This example concerns the DUF2249 domain-containing protein from Oryzomicrobium.

Target sequence: MKLNLEALDGPVIDARDLEPPEPFVRTMAALDDIGPGQSLHLVLPREPYPLYNALAMNGFTHDTSYSDDGFVVVRIFRK

Starting antibody Fv, heavy chain (HC) then light chain (LC), each numbered sequentially: VH: EVKLLESGGGLVQPGGSQKLSCAASGFTFSASIMSWVRQAPGKGLEWIGEILAGNSKTNYTPSLKDKFIISRDNAKNTLYLQMSKVRSEDTALYYCARVSKVGIEYWGQGTTLTVSS VL: DIVMTQAAFSNPVTLGTSASISCRSSKSIDDVPEDNEFYWYLQKPGQSPQLLIYQISNRASGVPDRFSSSGSGTDFTLRISRVEAEDVGVYYCAQLYANIWTFGGGTKLEIK

Folding the sequences together gives this model.
Amino acid sequence: MKLNLEALDGPVIDARDLEPPEPFVRTMAALDDIGPGQSLHLVLPREPYPLYNALAMNGFTHDTSYSDDGFVVVRIFRK
Amino acid sequence: EVKLLESGGGLVQPGGSQKLSCAASGFTFSASIMSWVRQAPGKGLEWIGEILAGNSKTNYTPSLKDKFIISRDNAKNTLYLQMSKVRSEDTALYYCARVSKVGIEYWGQGTTLTVSS
Amino acid sequence: DIVMTQAAFSNPVTLGTSASISCRSSKSIDDVPEDNEFYWYLQKPGQSPQLLIYQISNRASGVPDRFSSSGSGTDFTLRISRVEAEDVGVYYCAQLYANIWTFGGGTKLEIK
């Protein structure tokens, strides 16, 4: 499936054109706005393995998927 | 099977221009991050840069970004490296590579550029 | 600008014994952990480079378990137990920081 941002259920941070550390900064700032049962979606050009530890330390977990056009979608939600 | 075949090397005069090509097969090229890496004779590996999926952003080693232009043609499954104002220190073996989720994973055999004196 | 430092040659090793190859980065992986990853590559004589280790300690597909890697901060070590003749080549460390790859200068493994 090609990436379709409108199909993602919840807020989206499209970080494909952002320079580091901006994707990390925006993600961490948005965590406080994620309520129970809600998800935040982070879109990146490569998988952000180092972010996952920071999410876990803040009480969040994630699901990671790849689009057919080669982008990474990380769905972030409360544990 | 991932296959990467570089071409377009050869002898070039100092100050000249050259364009290298990399023909790709065995994977969805348009969905892949692609990279160029070079190796001067008897020297180590030097990353030149990459192009993200979908002809979007390029990233370069900062000292090299004014010398090289990386581009792709997704319809032809071809990666390109354009060089300008070549110098003797640009003499090297130029590798095409595919970047996967585990890093720079698949490498071609390289094409040799020789800059004459 | 990151500098990855390796000795150009390992101490020569006897077949069947262990070897260690060290790499030091000028940029600590702990300083910006969210944008920083570490790798090892092998280039055998006359061949293209091949990925050995990704994300500090994970072996790439097909890499024997006698290869292992560890490290943190600025210091990283590749260990090869029971060195075999086909392990001869140049070993490169590499760091991906903020979308920029940097390779070390390479360490040639020598067998006595």

Every structure and every outcome below is computed, not measured, so each statement about binding is a model's prediction.

## Trial 1: HC I33V + LC D35N + LC N36H + LC L96F

The starting design is the first parent sequence. In its CDR-H1, I33 lies against the target's R46. In CDR-L1, D35 lightly contacts P20, P21 and P50, and N36 lightly contacts P50. In CDR-L3, L96 grazes R46. The four mutations together have a negative predicted effect, and the parent sequence stays. The variant's binding pose is not modelled with confidence, so no new contacts can be read. One possible factor is that V33, being smaller than isoleucine, covers less of R46.

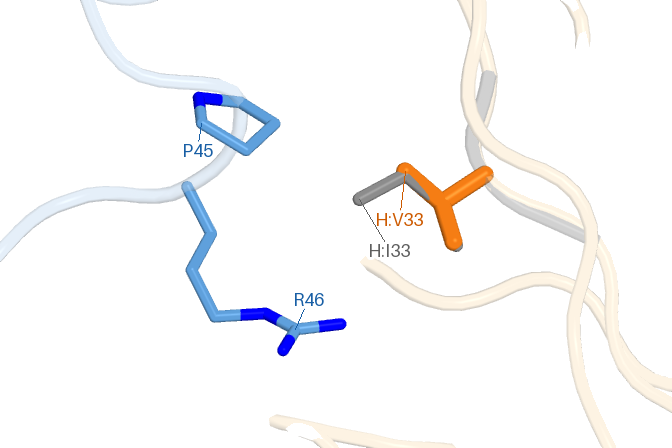
HC I33V laid onto the earlier design's pose, near target residues P45 and R46; old side chain gray, new one orange, target residues blue. In every panel, a dashed line is a polar contact in that particular model; the text goes by what most predictions agree on, which may be fewer bonds.

## Trial 2: HC A31N + LC D35M

A31 in CDR-H1 makes slight contact with the target's D68 and G70. D35 in CDR-L1 touches P20, P21 and P50 just as lightly. Predicted affinity is essentially unchanged, so neither mutation is carried forward. N31 adds only a light contact with D69, while M35 now rests firmly against P20 and P21. Methionine's nonpolar side chain probably suits those prolines better than a charged aspartate does, yet the closer contact brings no predicted gain.

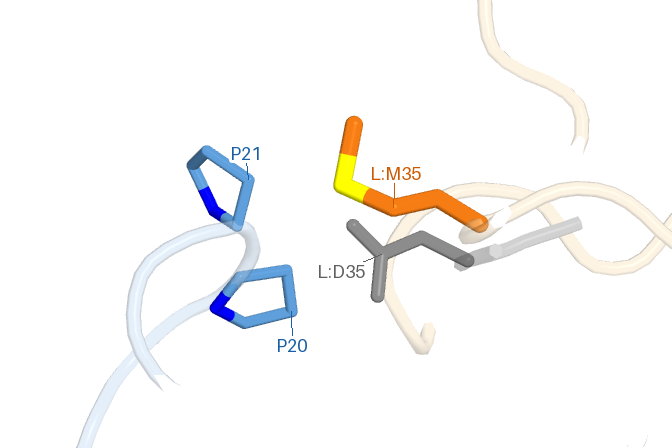
LC D35M beside target residues P20 and P21.

## Trial 3: LC L96N + LC N99D

Both mutations fall in CDR-L3, and both positions face the target's R46: L96 touches it lightly and N99 hydrogen-bonds to it. Predicted affinity decreases sharply, and the parent sequence is kept. The model gives no dependable placement for the variant. N96 gives up leucine's nonpolar surface, which may contribute. D99 is harder to blame, since a negative charge could in principle pair with R46, and the trial does not separate the two.

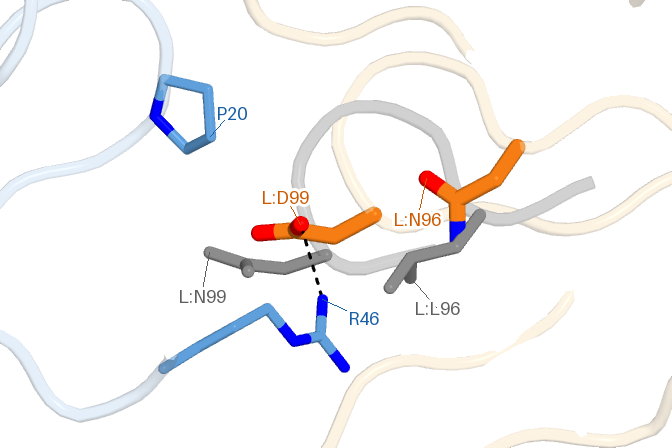
LC N99D and LC L96N near target residues P20 and R46.

## Trial 4: HC A31I + HC L52N + LC P33R + LC D35S

In the parent sequence, L52 of CDR-H2 sits against the target's P45. A31 grazes D68 and G70, P33 of CDR-L1 grazes P50, and D35 lightly meets P20, P21 and P50. With all four mutations in place, the predicted effect is negative, and none is retained. The variant's contacts cannot be read reliably. A plausible contributor is L52N, which puts a polar side chain where a nonpolar one met a proline.

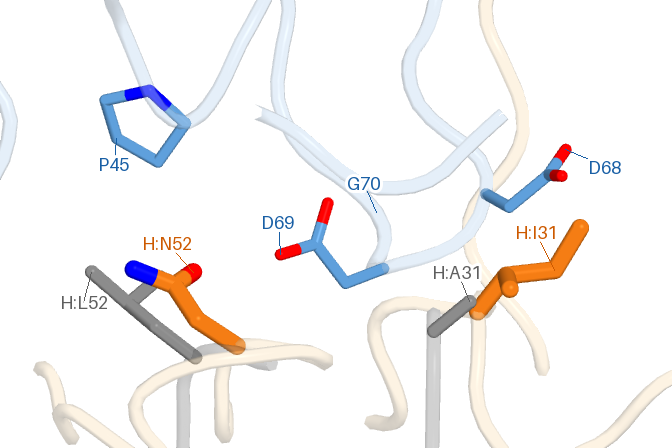
HC A31I and HC L52N near target residues P45, D68, D69 and G70.

## Trial 5: LC V32P + LC E34L + LC I56T + LC N99D

E34 in CDR-L1 lies against the target's F24, and N99 hydrogen-bonds to R46. V32 in CDR-L1 and I56 in CDR-L2 have no stable target contact. The combination leaves predicted affinity about where it was, and the parent sequence remains. L34 now reaches P23, F24, P48 and L51, as expected of a nonpolar side chain in nonpolar surroundings. D99 exchanges the hydrogen bond for a salt bridge with R46. P32 and T56 still make no steady contact.

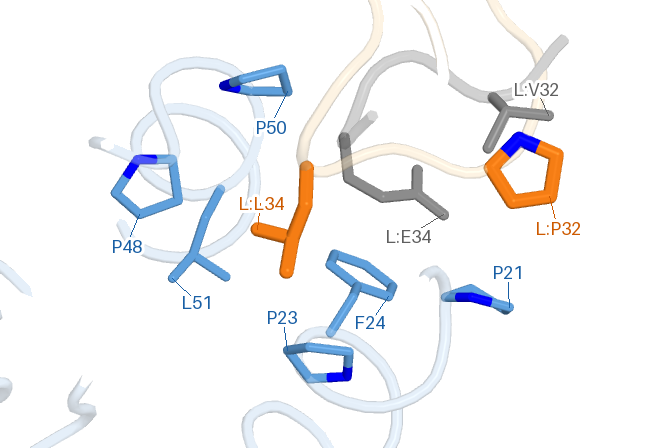
LC E34L and LC V32P among target residues P21, P23, F24, P48, P50 and L51.

## Trial 6: HC T28N + HC S30G + HC I33S + HC K101N

Three of these mutations are in CDR-H1: T28 has no steady contact, S30 touches the target's D69 lightly, and I33 lies against R46. The fourth, K101 in CDR-H3, lightly contacts Y49 and Y66. Predicted affinity drops by a large margin, so the parent sequence stands. No trustworthy pose emerges for the variant. The small, polar S33 probably cannot replace isoleucine's nonpolar contact, though the other three changes may share the blame.

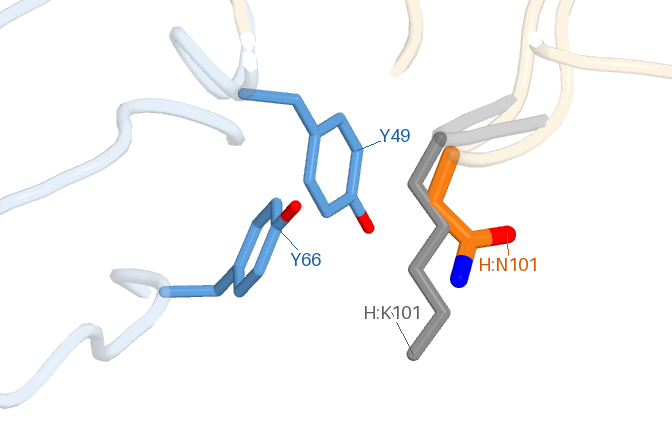
HC K101N laid onto the earlier design's pose, near target residues Y49 and Y66.

## Trial 7: LC N36R + LC N99F

N36 in CDR-L1 brushes the target's P50, while N99 in CDR-L3 holds a hydrogen bond to R46. For this pair the predicted effect is negative, and both residues revert. The new contacts are not modelled confidently. Phenylalanine's side chain cannot hydrogen-bond to R46 as asparagine's does, which may explain part of the loss; the share due to N36R is unknown.

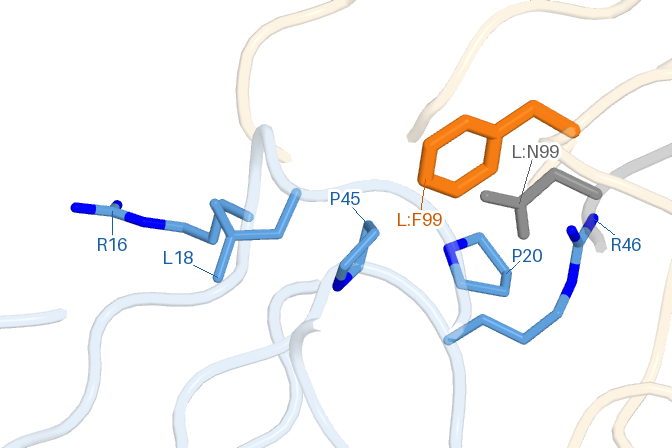
LC N99F near target residues R16, L18, P20, P45 and R46.

## Trial 8: HC S30A + HC K101V

S30 in CDR-H1 is in light contact with the target's D69, and K101 in CDR-H3 with Y49 and Y66. Replacing both lowers predicted affinity, and the parent sequence carries on unchanged. The model does not settle on a pose for the variant. Valine is much shorter than lysine and uncharged, so it likely reaches less of the two tyrosines, but the effect of S30A cannot be separated out.

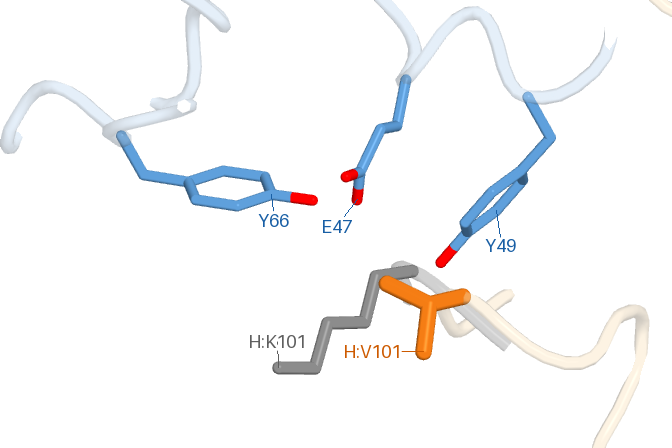
HC K101V near target residues E47, Y49 and Y66.

## Trial 9: HC I33Y + LC Q55R

I33 in CDR-H1 sits against the target's R46, and Q55 in CDR-L2 sits against Y49. Here too the predicted effect is negative, and the parent sequence is retained. The variant's contacts remain unresolved. Tyrosine is considerably bulkier than isoleucine and may not fit the space beside R46. Q55R could matter as well.

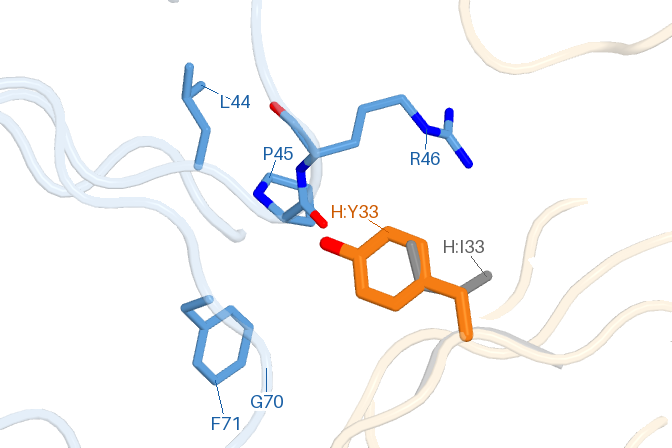
HC I33Y laid onto the earlier design's pose, near target residues L44, P45, R46, G70 and F71.

## Trial 10: HC E50Y + LC E34I + LC D35I + LC N99W

E50 in CDR-H2 forms a salt bridge with the target's R46, to which N99 also hydrogen-bonds. E34 lies against F24, and D35 lightly touches P20, P21 and P50. Predicted affinity falls steeply, and all four mutations are dropped. No pose is reliable enough to show what replaces these contacts. E50Y removes the negative charge that paired with R46, a likely part of the loss.

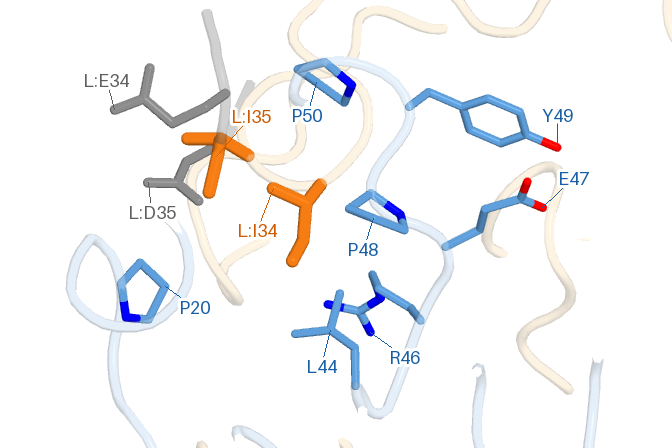
LC E34I and LC D35I laid onto the earlier design's pose, near target residues P20, L44, R46, E47, P48, Y49 and P50.

## Trial 11: HC S30T + HC K57Y

S30 in CDR-H1 makes a slight contact with the target's D69, and K57 in CDR-H2 forms a salt bridge with E19. The pair of mutations decreases predicted affinity, leaving the parent sequence in place. The variant's own contacts are uncertain. Tyrosine lacks lysine's positive charge and so cannot keep the salt bridge with E19, which probably counts against it.

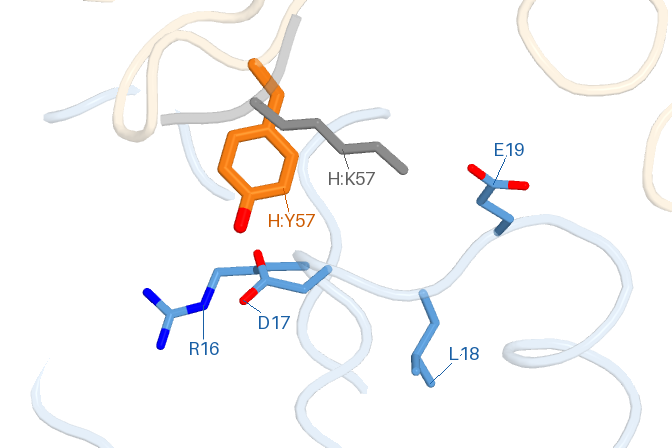
HC K57Y near target residues R16, D17, L18 and E19.

## Trial 12: LC V32P + LC E34L + LC D35G + LC N58K

In CDR-L1, V32 has no steady contact, E34 lies against the target's F24, and D35 lightly touches P20, P21 and P50. N58 in CDR-L2 contacts nothing stably. Predicted affinity increases greatly, and all four mutations enter the new parent sequence. P32 now meets F24 and P50, L34 meets P20 and P21, and G35 only grazes P50. P33 gains F24 and E37 gains Y49, while A98 loses P20. Nonpolar side chains near F24 and the prolines plausibly help. K58 still touches nothing stably, and no single mutation can be credited.

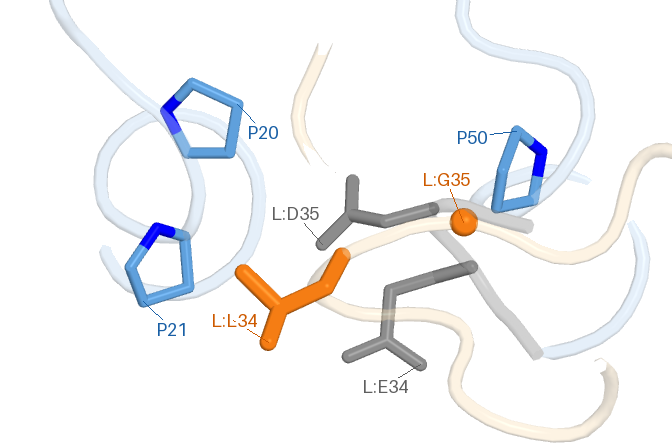
LC E34L and LC D35G near target residues P20, P21 and P50, with the old binder laid onto the new pose.

## Trial 13: HC A31V + LC G35N

In the new parent sequence, A31 rests against the target's D69 and G35 lightly touches P50. Changing both produces a strongly negative predicted effect, so A31 and G35 stay. V31 contacts D69 and G70, and N35 lightly meets P20, R46, E47 and P50. L34 gains P23, F24 and P48 but gives up P20. Meanwhile I33 loses R46 and P32 loses P50. Losing I33's contact may weigh more than the gains, though the contacts do not settle the matter.

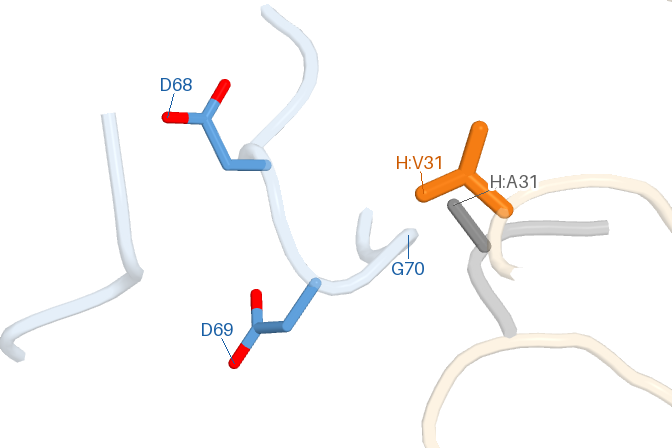
HC A31V near target residues D68, D69 and G70.

## Trial 14: HC K101H + LC P32A + LC L34F + LC L96E

K101 lightly contacts the target's Y49 and Y66. P32 lies against F24 and P50, L34 against P20 and P21, and L96 against R46. Predicted affinity decreases markedly with the four mutations, and the parent sequence is kept. The variant's pose is too uncertain to interpret. Histidine is shorter than lysine, so it may reach the tyrosines less well; the trial cannot rank the four changes.

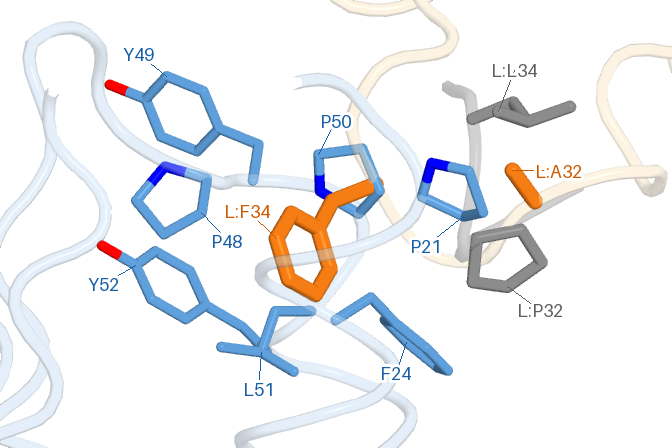
LC L34F and LC P32A laid onto the earlier design's pose, near target residues P21, F24, P48, Y49, P50, L51 and Y52.

## Trial 15: HC S56G + LC N36F

S56 in CDR-H2 has no steady target contact, whereas N36 in CDR-L1 lies against the target's P50. The predicted effect is positive, and both mutations join the parent sequence. Neither G56 nor F36 makes a stable contact of its own. Elsewhere, K101 now sits against Y66, and L34 against F24 and P50, while P32 loses F24 and P50 and L34 loses P20. The benefit may come indirectly, through this rearrangement, but the contacts do not show how.

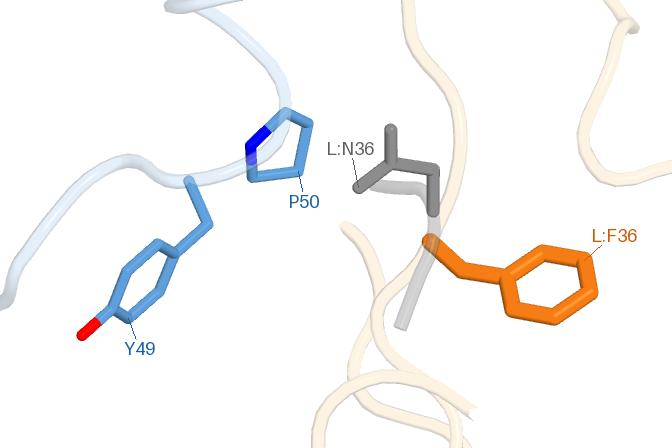
LC N36F near target residues Y49 and P50.

## Trial 16: HC N59P + LC N99Q

N59 in CDR-H2 has no steady contact, and N99 in CDR-L3 hydrogen-bonds to the target's R46. Predicted affinity drops heavily, and neither mutation is accepted. P59 also touches nothing stably. Q99 lies against P20 instead of bonding to R46. N55 gains a hydrogen bond to the backbone of R16, and K101's backbone gains one to Y49, but A31 loses D69. The lost bond to R46 is a likely factor, with N59P's share unknown.

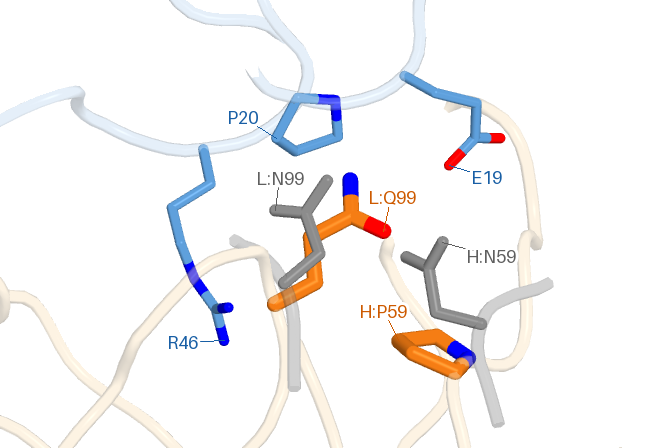
LC N99Q and HC N59P near target residues E19, P20 and R46.

## The final design

The overall best is the parent sequence from Trial 15, which carries HC S56G + LC V32P + E34L + D35G + N36F + N58K. Its predicted affinity is far above that of the starting design.

Final sequence: VH: EVKLLESGGGLVQPGGSQKLSCAASGFTFSASIMSWVRQAPGKGLEWIGEILAGNGKTNYTPSLKDKFIISRDNAKNTLYLQMSKVRSEDTALYYCARVSKVGIEYWGQGTTLTVSS VL: DIVMTQAAFSNPVTLGTSASISCRSSKSIDDPPLGFEFYWYLQKPGQSPQLLIYQISKRASGVPDRFSSSGSGTDFTLRISRVEAEDVGVYYCAQLYANIWTFGGGTKLEIK

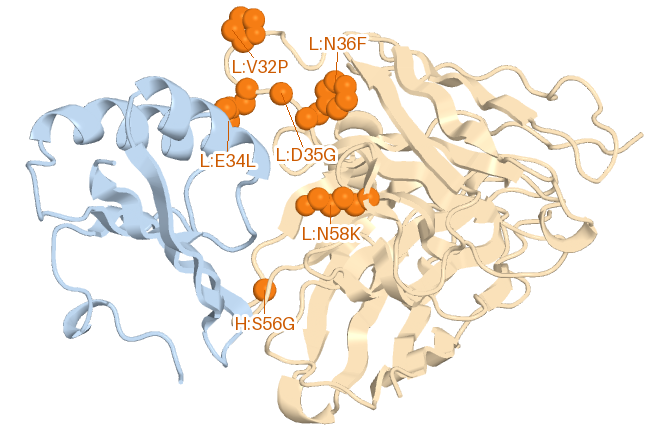
The whole final complex, with the target pale blue, the binder pale orange, and side chains that differ from the start as orange spheres.

## What this target wants from a binder

The predictions favor a binder built around the target's R46. HC E50 supplies a negative charge to it, LC N99 a hydrogen bond, and HC I33 and LC L96 nonpolar contact. At HC 33, valine, serine and tyrosine all appear in losing combinations, which favors keeping isoleucine. At LC 99, phenylalanine, tryptophan and glutamine also appear only in losing sets. Aspartate can form a salt bridge there, but shows no predicted gain.

A second charged anchor is HC K57, paired with E19; an uncharged replacement is best avoided. HC K101 should stay long enough to reach Y66, since asparagine, valine and histidine all accompany losses. HC L52 offers nonpolar contact to P45, and HC A31 is best left small: isoleucine and valine coincide with losses, and asparagine brings no gain.

Around F24 and P50, CDR-L1 seems to want nonpolar side chains. Leucine at LC 34 is the favored choice, while isoleucine and phenylalanine occur in losing sets. Proline at 32, glycine at 35 and phenylalanine at 36 belong to the best design, but each arrived with other mutations, so their separate value is unproven. LC Q55, against Y49, is worth keeping.

Finally, extra contacts are no guarantee: Trials 13 and 16 both gain some and still lose predicted affinity. The safer course is to protect the R46 and E19 anchors first, then adjust CDR-L1.